The surface the binder covers is a patch of helices and adjoining loops on a Fis family transcriptional regulator from Mycobacteroides abscessus, where charged side chains mingle with aromatic rings and exposed backbone. The binder is a nanobody. Every structure and outcome here is computed, and none has been checked by experiment.

Target sequence: MESGIRNIVLRVVHEVGSVIAVDEISTEAIRAAVTADSGAFGVALEAASLEAAIDVWITQLSNRSFSPAQRARLILTVQRGTSPFTQEIRLLHAALLRASGFDANDAAVAAHDSGASFTDIGAVLGISRQAAGFRINKLKARYG

Starting nanobody: EVQLVESGGGLVQAGGSLRLSCVASGITLDDYYLAWYRQPPGNERDWVATIEDDTLSYADSVKGRFTVSRDNAKNTLYLQMNSLEPEDTATYYCWDKDNRIWGQGTLVTVSS

The predicted pose of the binder on its target:
Amino acid sequence: MESGIRNIVLRVVHEVGSVIAVDEISTEAIRAAVTADSGAFGVALEAASLEAAIDVWITQLSNRSFSPAQRARLILTVQRGTSPFTQEIRLLHAALLRASGFDANDAAVAAHDSGASFTDIGAVLGISRQAAGFRINKLKARYG
Amino acid sequence: EVQLVESGGGLVQAGGSLRLSCVASGITLDDYYLAWYRQPPGNERDWVATIEDDTLSYADSVKGRFTVSRDNAKNTLYLQMNSLEPEDTATYYCWDKDNRIWGQGTLVTVSS
């Protein structure tokens, strides 16, 4: 009992100019496309959201002016974990993802990998220090 | 009064080892967030290693070479540094986040 009934009902003549053409949606093809992507979409989404979080950090938290060249270097060094601002930016990234309804786990792990405490991670995720520690340790054990 | 006092720094050749100590007085080191940071000459203070609720964490640049530990009976935090590189040259500080206290620092110089 799939969405196939809905797709069949929407089927129409293929000819342009006389009737709206509607093809059947294949959920199997969609699942296969997700598998073939091999996580590239997730990598791209993480990178774009981190860049957006860096812009929020520059505007709201940094108390500094960043030229376009300085911004580009900040993005690269935060991505590599070599910026002195990495810890705070990664915490902000996790907080923004959470507030926006996105999974923040990878950003929280990245924050911890930069020295953020379970106390701070818990605060930005809205959970206790102990719950943050359990979650981060469990996630890192999978990466090991 | 509450203090953190680092010791064990010095001059060492590349490939060598040092053990840093951070002794607390006026407070008890316990299950709180305790970390080592370092400040290379002319640079900002960087995170090195943390012991947090018995979880050990390390910056990528020191993983496999440095080990953080503590001895609660001696109220002391340790940093064992092996396979030292010239890039490890810095003043090393211990940090107690819950009490918001830094130590005075101990200088490590790694010559090539």

Numbering runs sequentially along each chain, without an antibody scheme. The nanobody's CDR loops meet the target around H112 to D120 and at R129 and N137, while its framework reaches P84, Q87 and D113 to G115. Substitutions are always in the binder, and the starting design is the first running best.

## Variant 1

Q: S to N at position 57, in CDR2, lengthens a residue that grazes target H112. What is the predicted consequence for binding?

A: Decline. The drop is large, and no reliable pose emerges. So faint an original contact does not explain it.

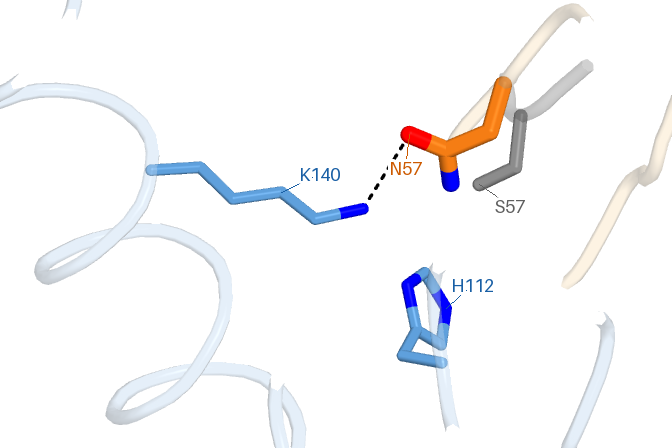
S to N at position 57 near target H112 and K140, with the old side chain gray, the new one orange and target residues blue. Each close-up shows one of several predicted models, with close polar atoms joined by dashes; the description keeps to bonds found in a majority of the models.

## Variant 2

Q: D to R at position 53, Y to G at 58 and K to I at 97 come together. D53 and K97 form salt bridges with target R129 and D120, and Y58 brushes D113. Is it correct that this variant is predicted to outperform the running best?

A: Incorrect; it falls far short, with no dependable pose. Losing both charge pairs is a plausible cause, though no substitution is isolated.

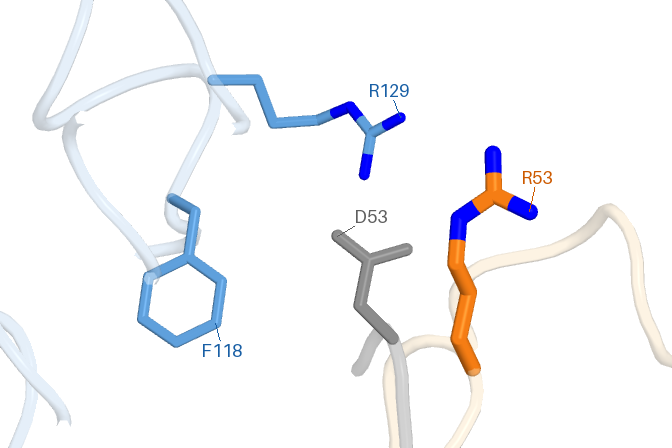
D to R at position 53, overlaid on the earlier pose, with target F118 and R129.

## Variant 3

Q: CDR1's Y33 hydrogen-bonds to the backbone of target G115 and rests against S117. Does Y to S at position 33 make predicted binding less effective?

A: Yes, much less, and the placement becomes uncertain. Serine keeps a hydroxyl but probably cannot reach as far.

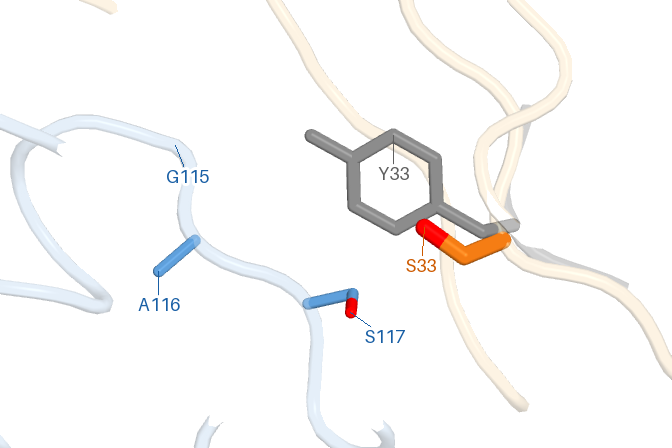
Y to S at position 33, with target G115, A116 and S117.

## Variant 4

Q: Take Y to E at position 33, E to S at 52 and T to F at 55. Y33 meets target G115 and S117, E52 hydrogen-bonds to H112 and the F118 backbone, and T55 touches F118 and N137. What word describes the predicted effect?

A: Decline, and a steep one, leaving no trustworthy pose. Several hydrogen bonds are at risk together, so the blame cannot be divided.

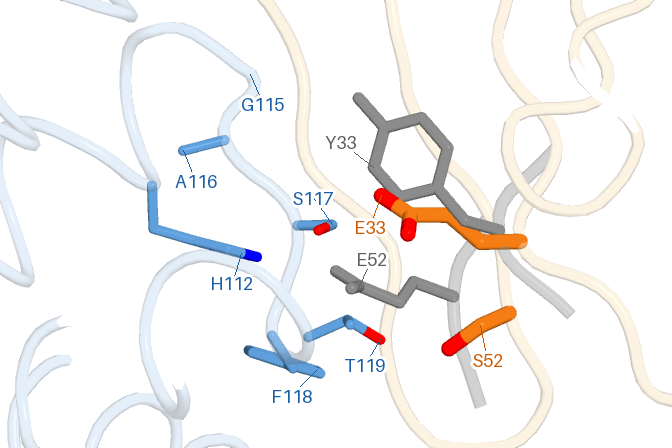
E to S at position 52 and Y to E at 33, overlaid on the earlier pose, with target H112 and G115 to T119.

## Variant 5

Q: Besides making its hydrogen bonds, E52 lies against target S117 and F118. Is E to Y at position 52 predicted to outperform the running best?

A: No, it does far worse and finds no convincing pose. A bulky, neutral ring probably cannot reproduce the carboxylate's bonds to both H112 and the F118 backbone.

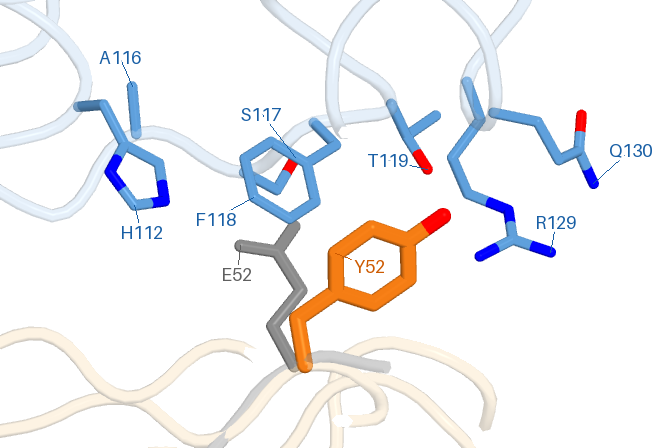
E to Y at position 52, overlaid on the earlier pose, with target residues including H112, S117 and F118.

## Variant 6

Q: Consider D to N at position 53, T to P at 55 and S to D at 57, where the old residues meet target R129, F118 with N137, and H112 respectively. Is predicted binding less effective?

A: Yes, by a wide margin, with the pose unresolved. Asparagine removes the charge facing R129 and proline may distort CDR2, but these effects cannot be separated.

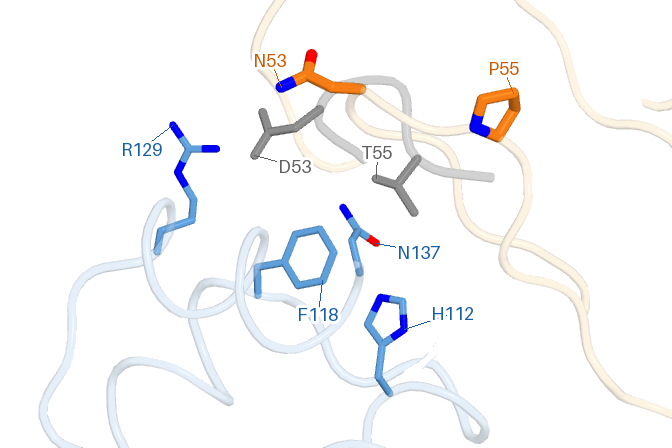
T to P at position 55 and D to N at 53, overlaid on the earlier pose, with target H112, F118, R129 and N137.

## Variant 7

Q: Y to L at position 33 replaces the ring that meets target G115 and S117. What happens to predicted binding?

A: Decline. It is severe, and no pose is credible. Leucine offers hydrophobic bulk but cannot hydrogen-bond to G115, which may matter.

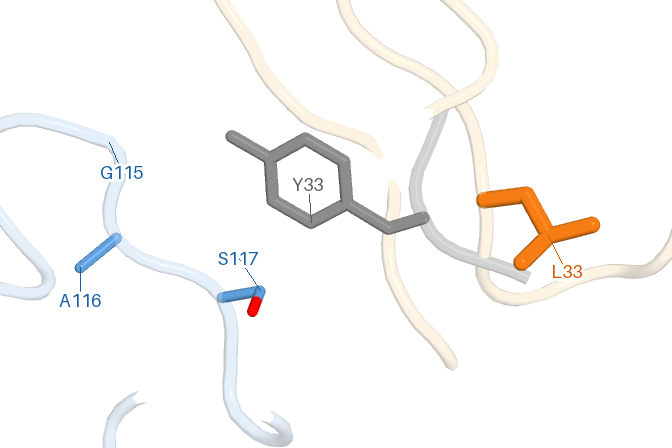
Y to L at position 33, overlaid on the earlier pose, with target G115, A116 and S117.

## Variant 8

Q: T55 leans on target F118 and hydrogen-bonds to N137. Is it correct that T to V at position 55 is predicted to outperform the running best?

A: Correct, and it becomes the running best. V55 makes no lasting target contact, while framework D46 now touches target P84. Swapping a hydroxyl for a methyl may let the binder settle slightly differently; the N137 bond appears dispensable.

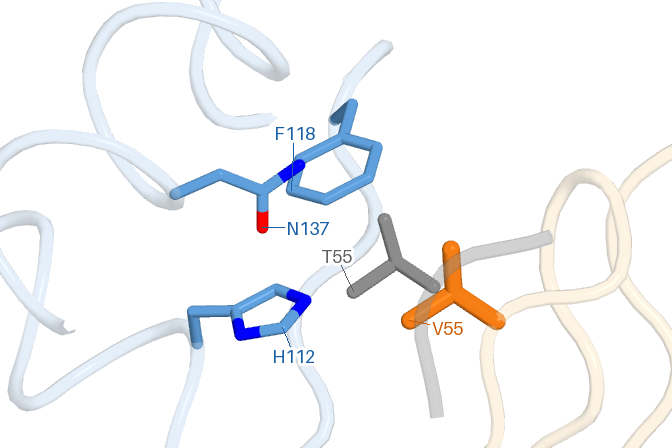
T to V at position 55, with target H112, F118 and N137.

## Variant 9

Q: D31, in CDR1, has no consistent contact with the target. Does D to N at position 31 make predicted binding less effective?

A: No, more effective, and the substitution is carried forward. N31 also stays clear of the target, so contacts do not explain the gain.

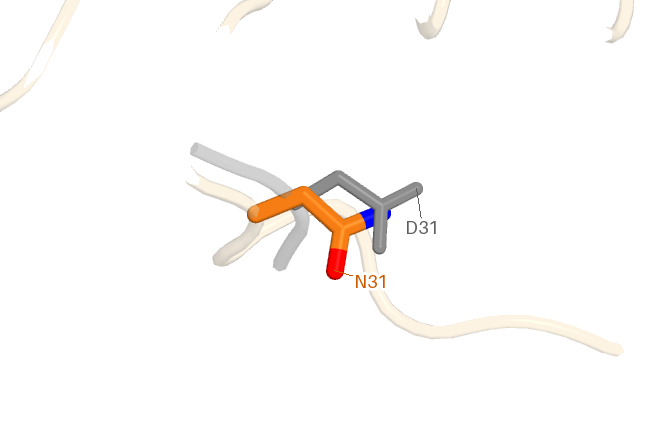
D to N at position 31, with no target residue close enough to draw.

## Variant 10

Q: Next come Y to H at position 32, Y to W at 33 and E to D at 52. Y32 rests on target R129, Y33 meets G115 and S117, and E52 spans H112 to F118. Which word sums up the prediction?

A: Decline, a large one, without a reliable pose. Tryptophan may be too broad or aspartate too short, though neither is tested alone.

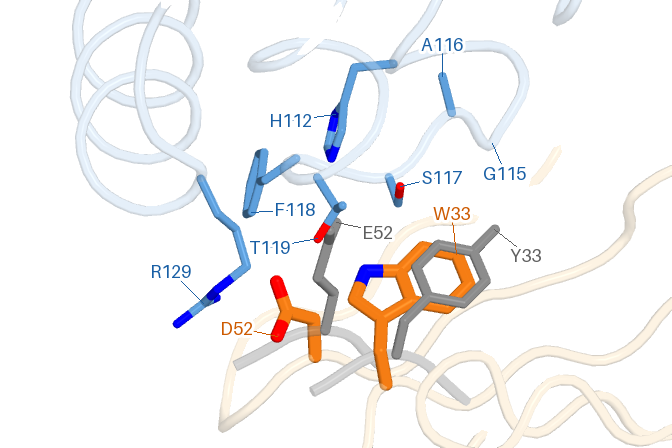
E to D at position 52 and Y to W at 33, overlaid on the earlier pose, with target residues including H112, G115 and F118.

## Variant 11

Q: S to T at position 57 adds a methyl to the residue grazing target H112. Is this variant predicted to outperform the running best?

A: No, it is far worse, although T57 presses against H112 and D113. Its branched side chain may fit awkwardly here; added contact need not help.

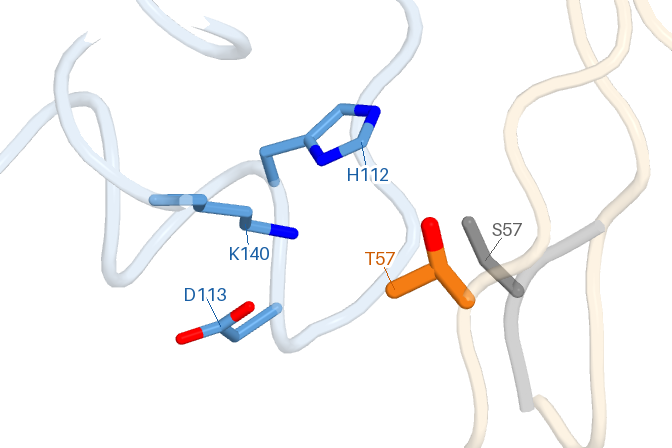
S to T at position 57, with target H112, D113 and K140.

## Variant 12

Q: Y to N at position 32 replaces the ring on target R129, and R to K at 100 alters a CDR3 residue with no regular target contact. Is predicted binding less effective?

A: No, more effective, and both substitutions are kept. N32 only skims R129 and K100 stays off the target. The ring seems unnecessary, but the source of the gain is unclear.

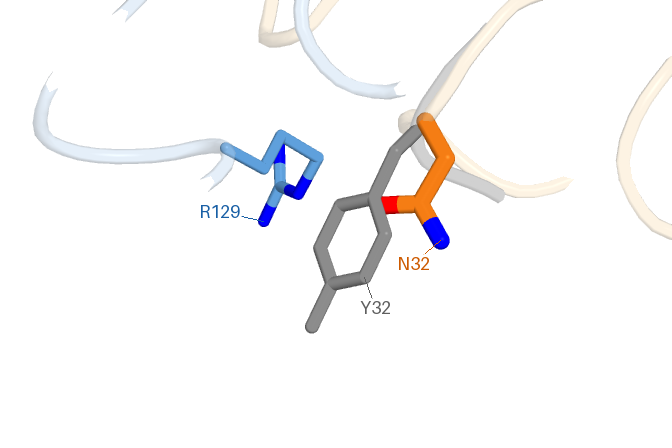
Y to N at position 32, with target R129.

## Variant 13

Q: D to Y at position 53 replaces the salt-bridge partner of target R129. What is the predicted consequence?

A: Decline. The loss is large, even though Y53 lies against R129 and hydrogen-bonds to it. Binder V55 gains contact with F118, while D46 leaves P84. A neutral ring is probably a poor replacement for the charge pair.

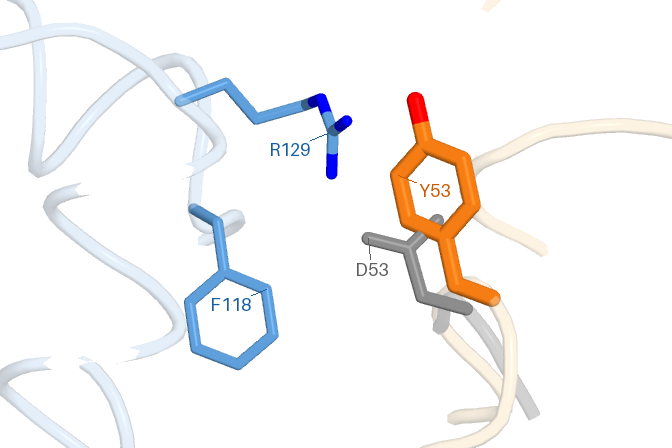
D to Y at position 53, with target F118 and R129.

## Variant 14

Q: S57 still grazes target H112. Is it correct that S to N at position 57, made in the current running best, is predicted to outperform it?

A: Incorrect; performance is about level, and serine stays. N57 touches H112 and hydrogen-bonds to its backbone. This substitution fared far worse in the starting design, so its effect seems to depend on the surrounding sequence.

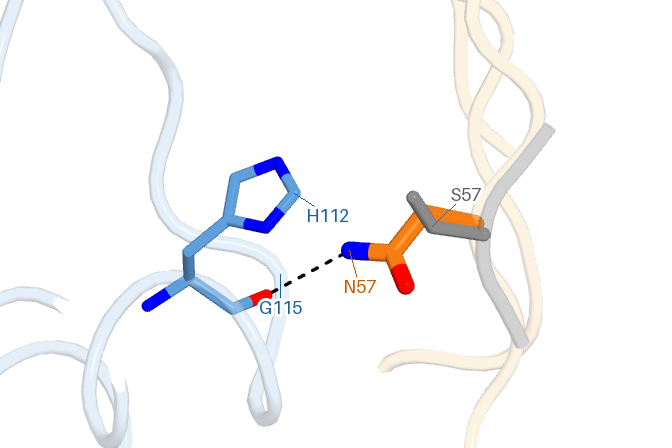
S to N at position 57, with target H112 and G115.

## Variant 15

Q: Y33 still meets target G115 and S117. Does Y to L at position 33 make predicted binding less effective in this background?

A: Yes, far less, again with no settled pose. The intervening substitutions apparently cannot make up for losing tyrosine.

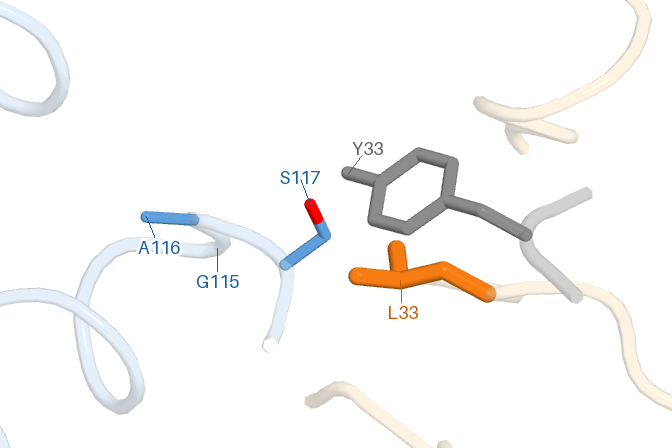
Y to L at position 33, with target G115, A116 and S117.

## Variant 16

Q: Combine D to G at position 30, L to E at 56 and S to N at 57. D30 and L56 make no stable target contact, and S57 brushes target H112. What word describes the predicted effect?

A: Improvement. All three substitutions enter the running best. N57 hydrogen-bonds to the H112 backbone, while G30 and E56 stay off the target. Because N57 alone changed little, the gain probably involves one or both companions.

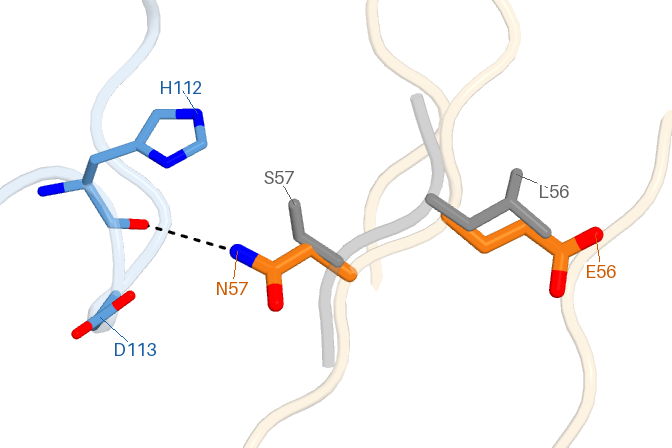
S to N at position 57 and L to E at 56, with target H112 and D113.

## Variant 17

Q: Take N to Q at position 32, E to Y at 52 and D to E at 53. N32 now rests on target R129, D53 pairs with it, and E52 bonds to H112 and F118. Is this variant predicted to outperform the running best?

A: No, it falls far behind, with no dependable pose. Tyrosine at 52 was damaging alone and is the likely suspect, leaving the other substitutions hard to judge.

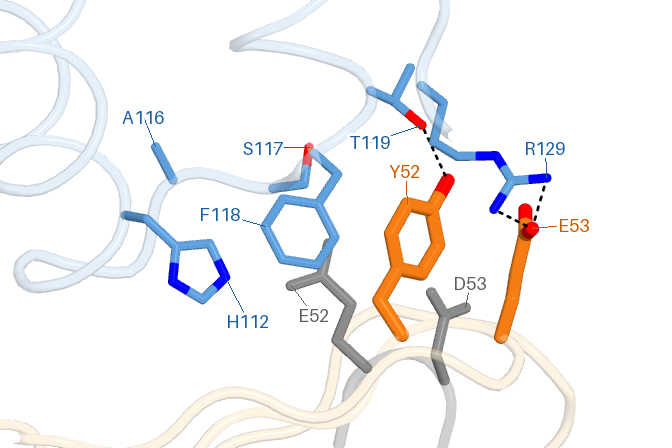
E to Y at position 52 and D to E at 53, with target residues including H112, F118 and R129.

## Variant 18

Q: Consider N to A at position 32, Y to R at 33 and K to E at 97. N32 touches target R129, Y33 meets G115 and S117, and K97 lies along S117 and T119 while pairing with D120. Is predicted binding less effective?

A: Yes, much less. R33 preserves tyrosine's contacts, but A32 only skims R129 and E97 loses the salt bridge. Although N57 gains packing against H112, framework contacts with target P84, F85 and Q87 disappear. Repulsion between E97 and D120 is a plausible contributor, though it is not isolated.

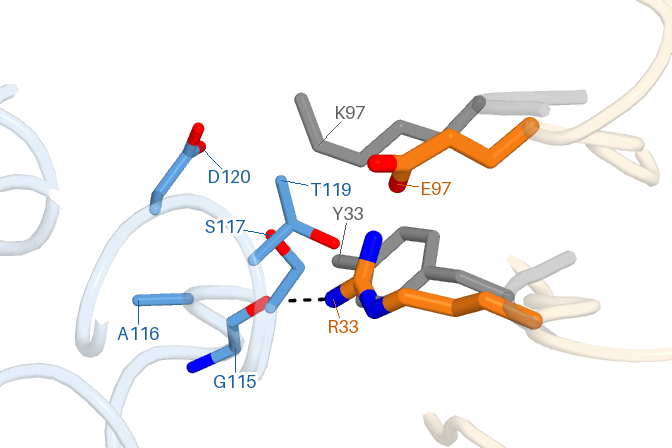
Y to R at position 33 and K to E at 97, with target G115 to T119 and D120.

## What the target wants

The overall best is variant 16, with a confidently modelled interface and predicted binding far better than the start. It carries G30, N31, N32, V55, E56, N57 and K100.

Final nanobody: EVQLVESGGGLVQAGGSLRLSCVASGITLGNNYLAWYRQPPGNERDWVATIEDDVENYADSVKGRFTVSRDNAKNTLYLQMNSLEPEDTATYYCWDKDNKIWGQGTLVTVSS

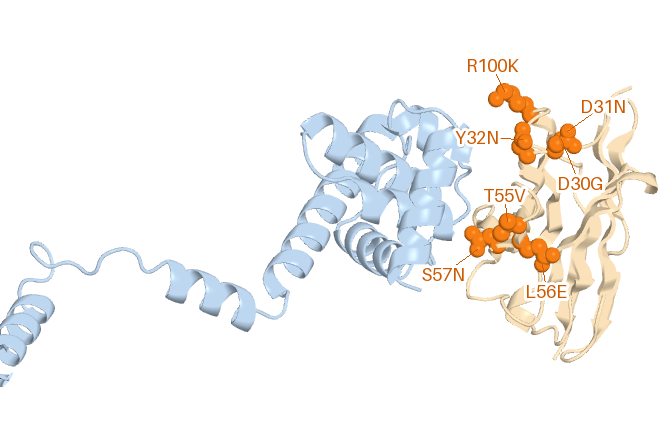
The final complex, with the target pale blue, the binder pale orange and side chains that differ from the start as orange spheres.

The predictions favor keeping the binder's polar core: tyrosine at 33 for the target's G115 backbone and S117, glutamate at 52 for H112 and the F118 backbone, and aspartate at 53 for R129. They also favor lysine at 97 opposite D120, though it was only ever changed in combination.

The framework, never substituted, supplies the other side of the modelled interface. Binder Y37 hydrogen-bonds to target Q87, W47 covers S114 and G115, D46 touches P84, and E44 pairs with R64 while resting on P84 and F85.

The predicted gains come from the margins, often without a new contact to explain them. Valine suits position 55, and asparagine suits 31 and, in the right background, 32 and 57. The predictions argue against serine or leucine at 33, tyrosine at 52 or 53, threonine at 57, and combinations that disrupt the charge pairs with R129 and D120.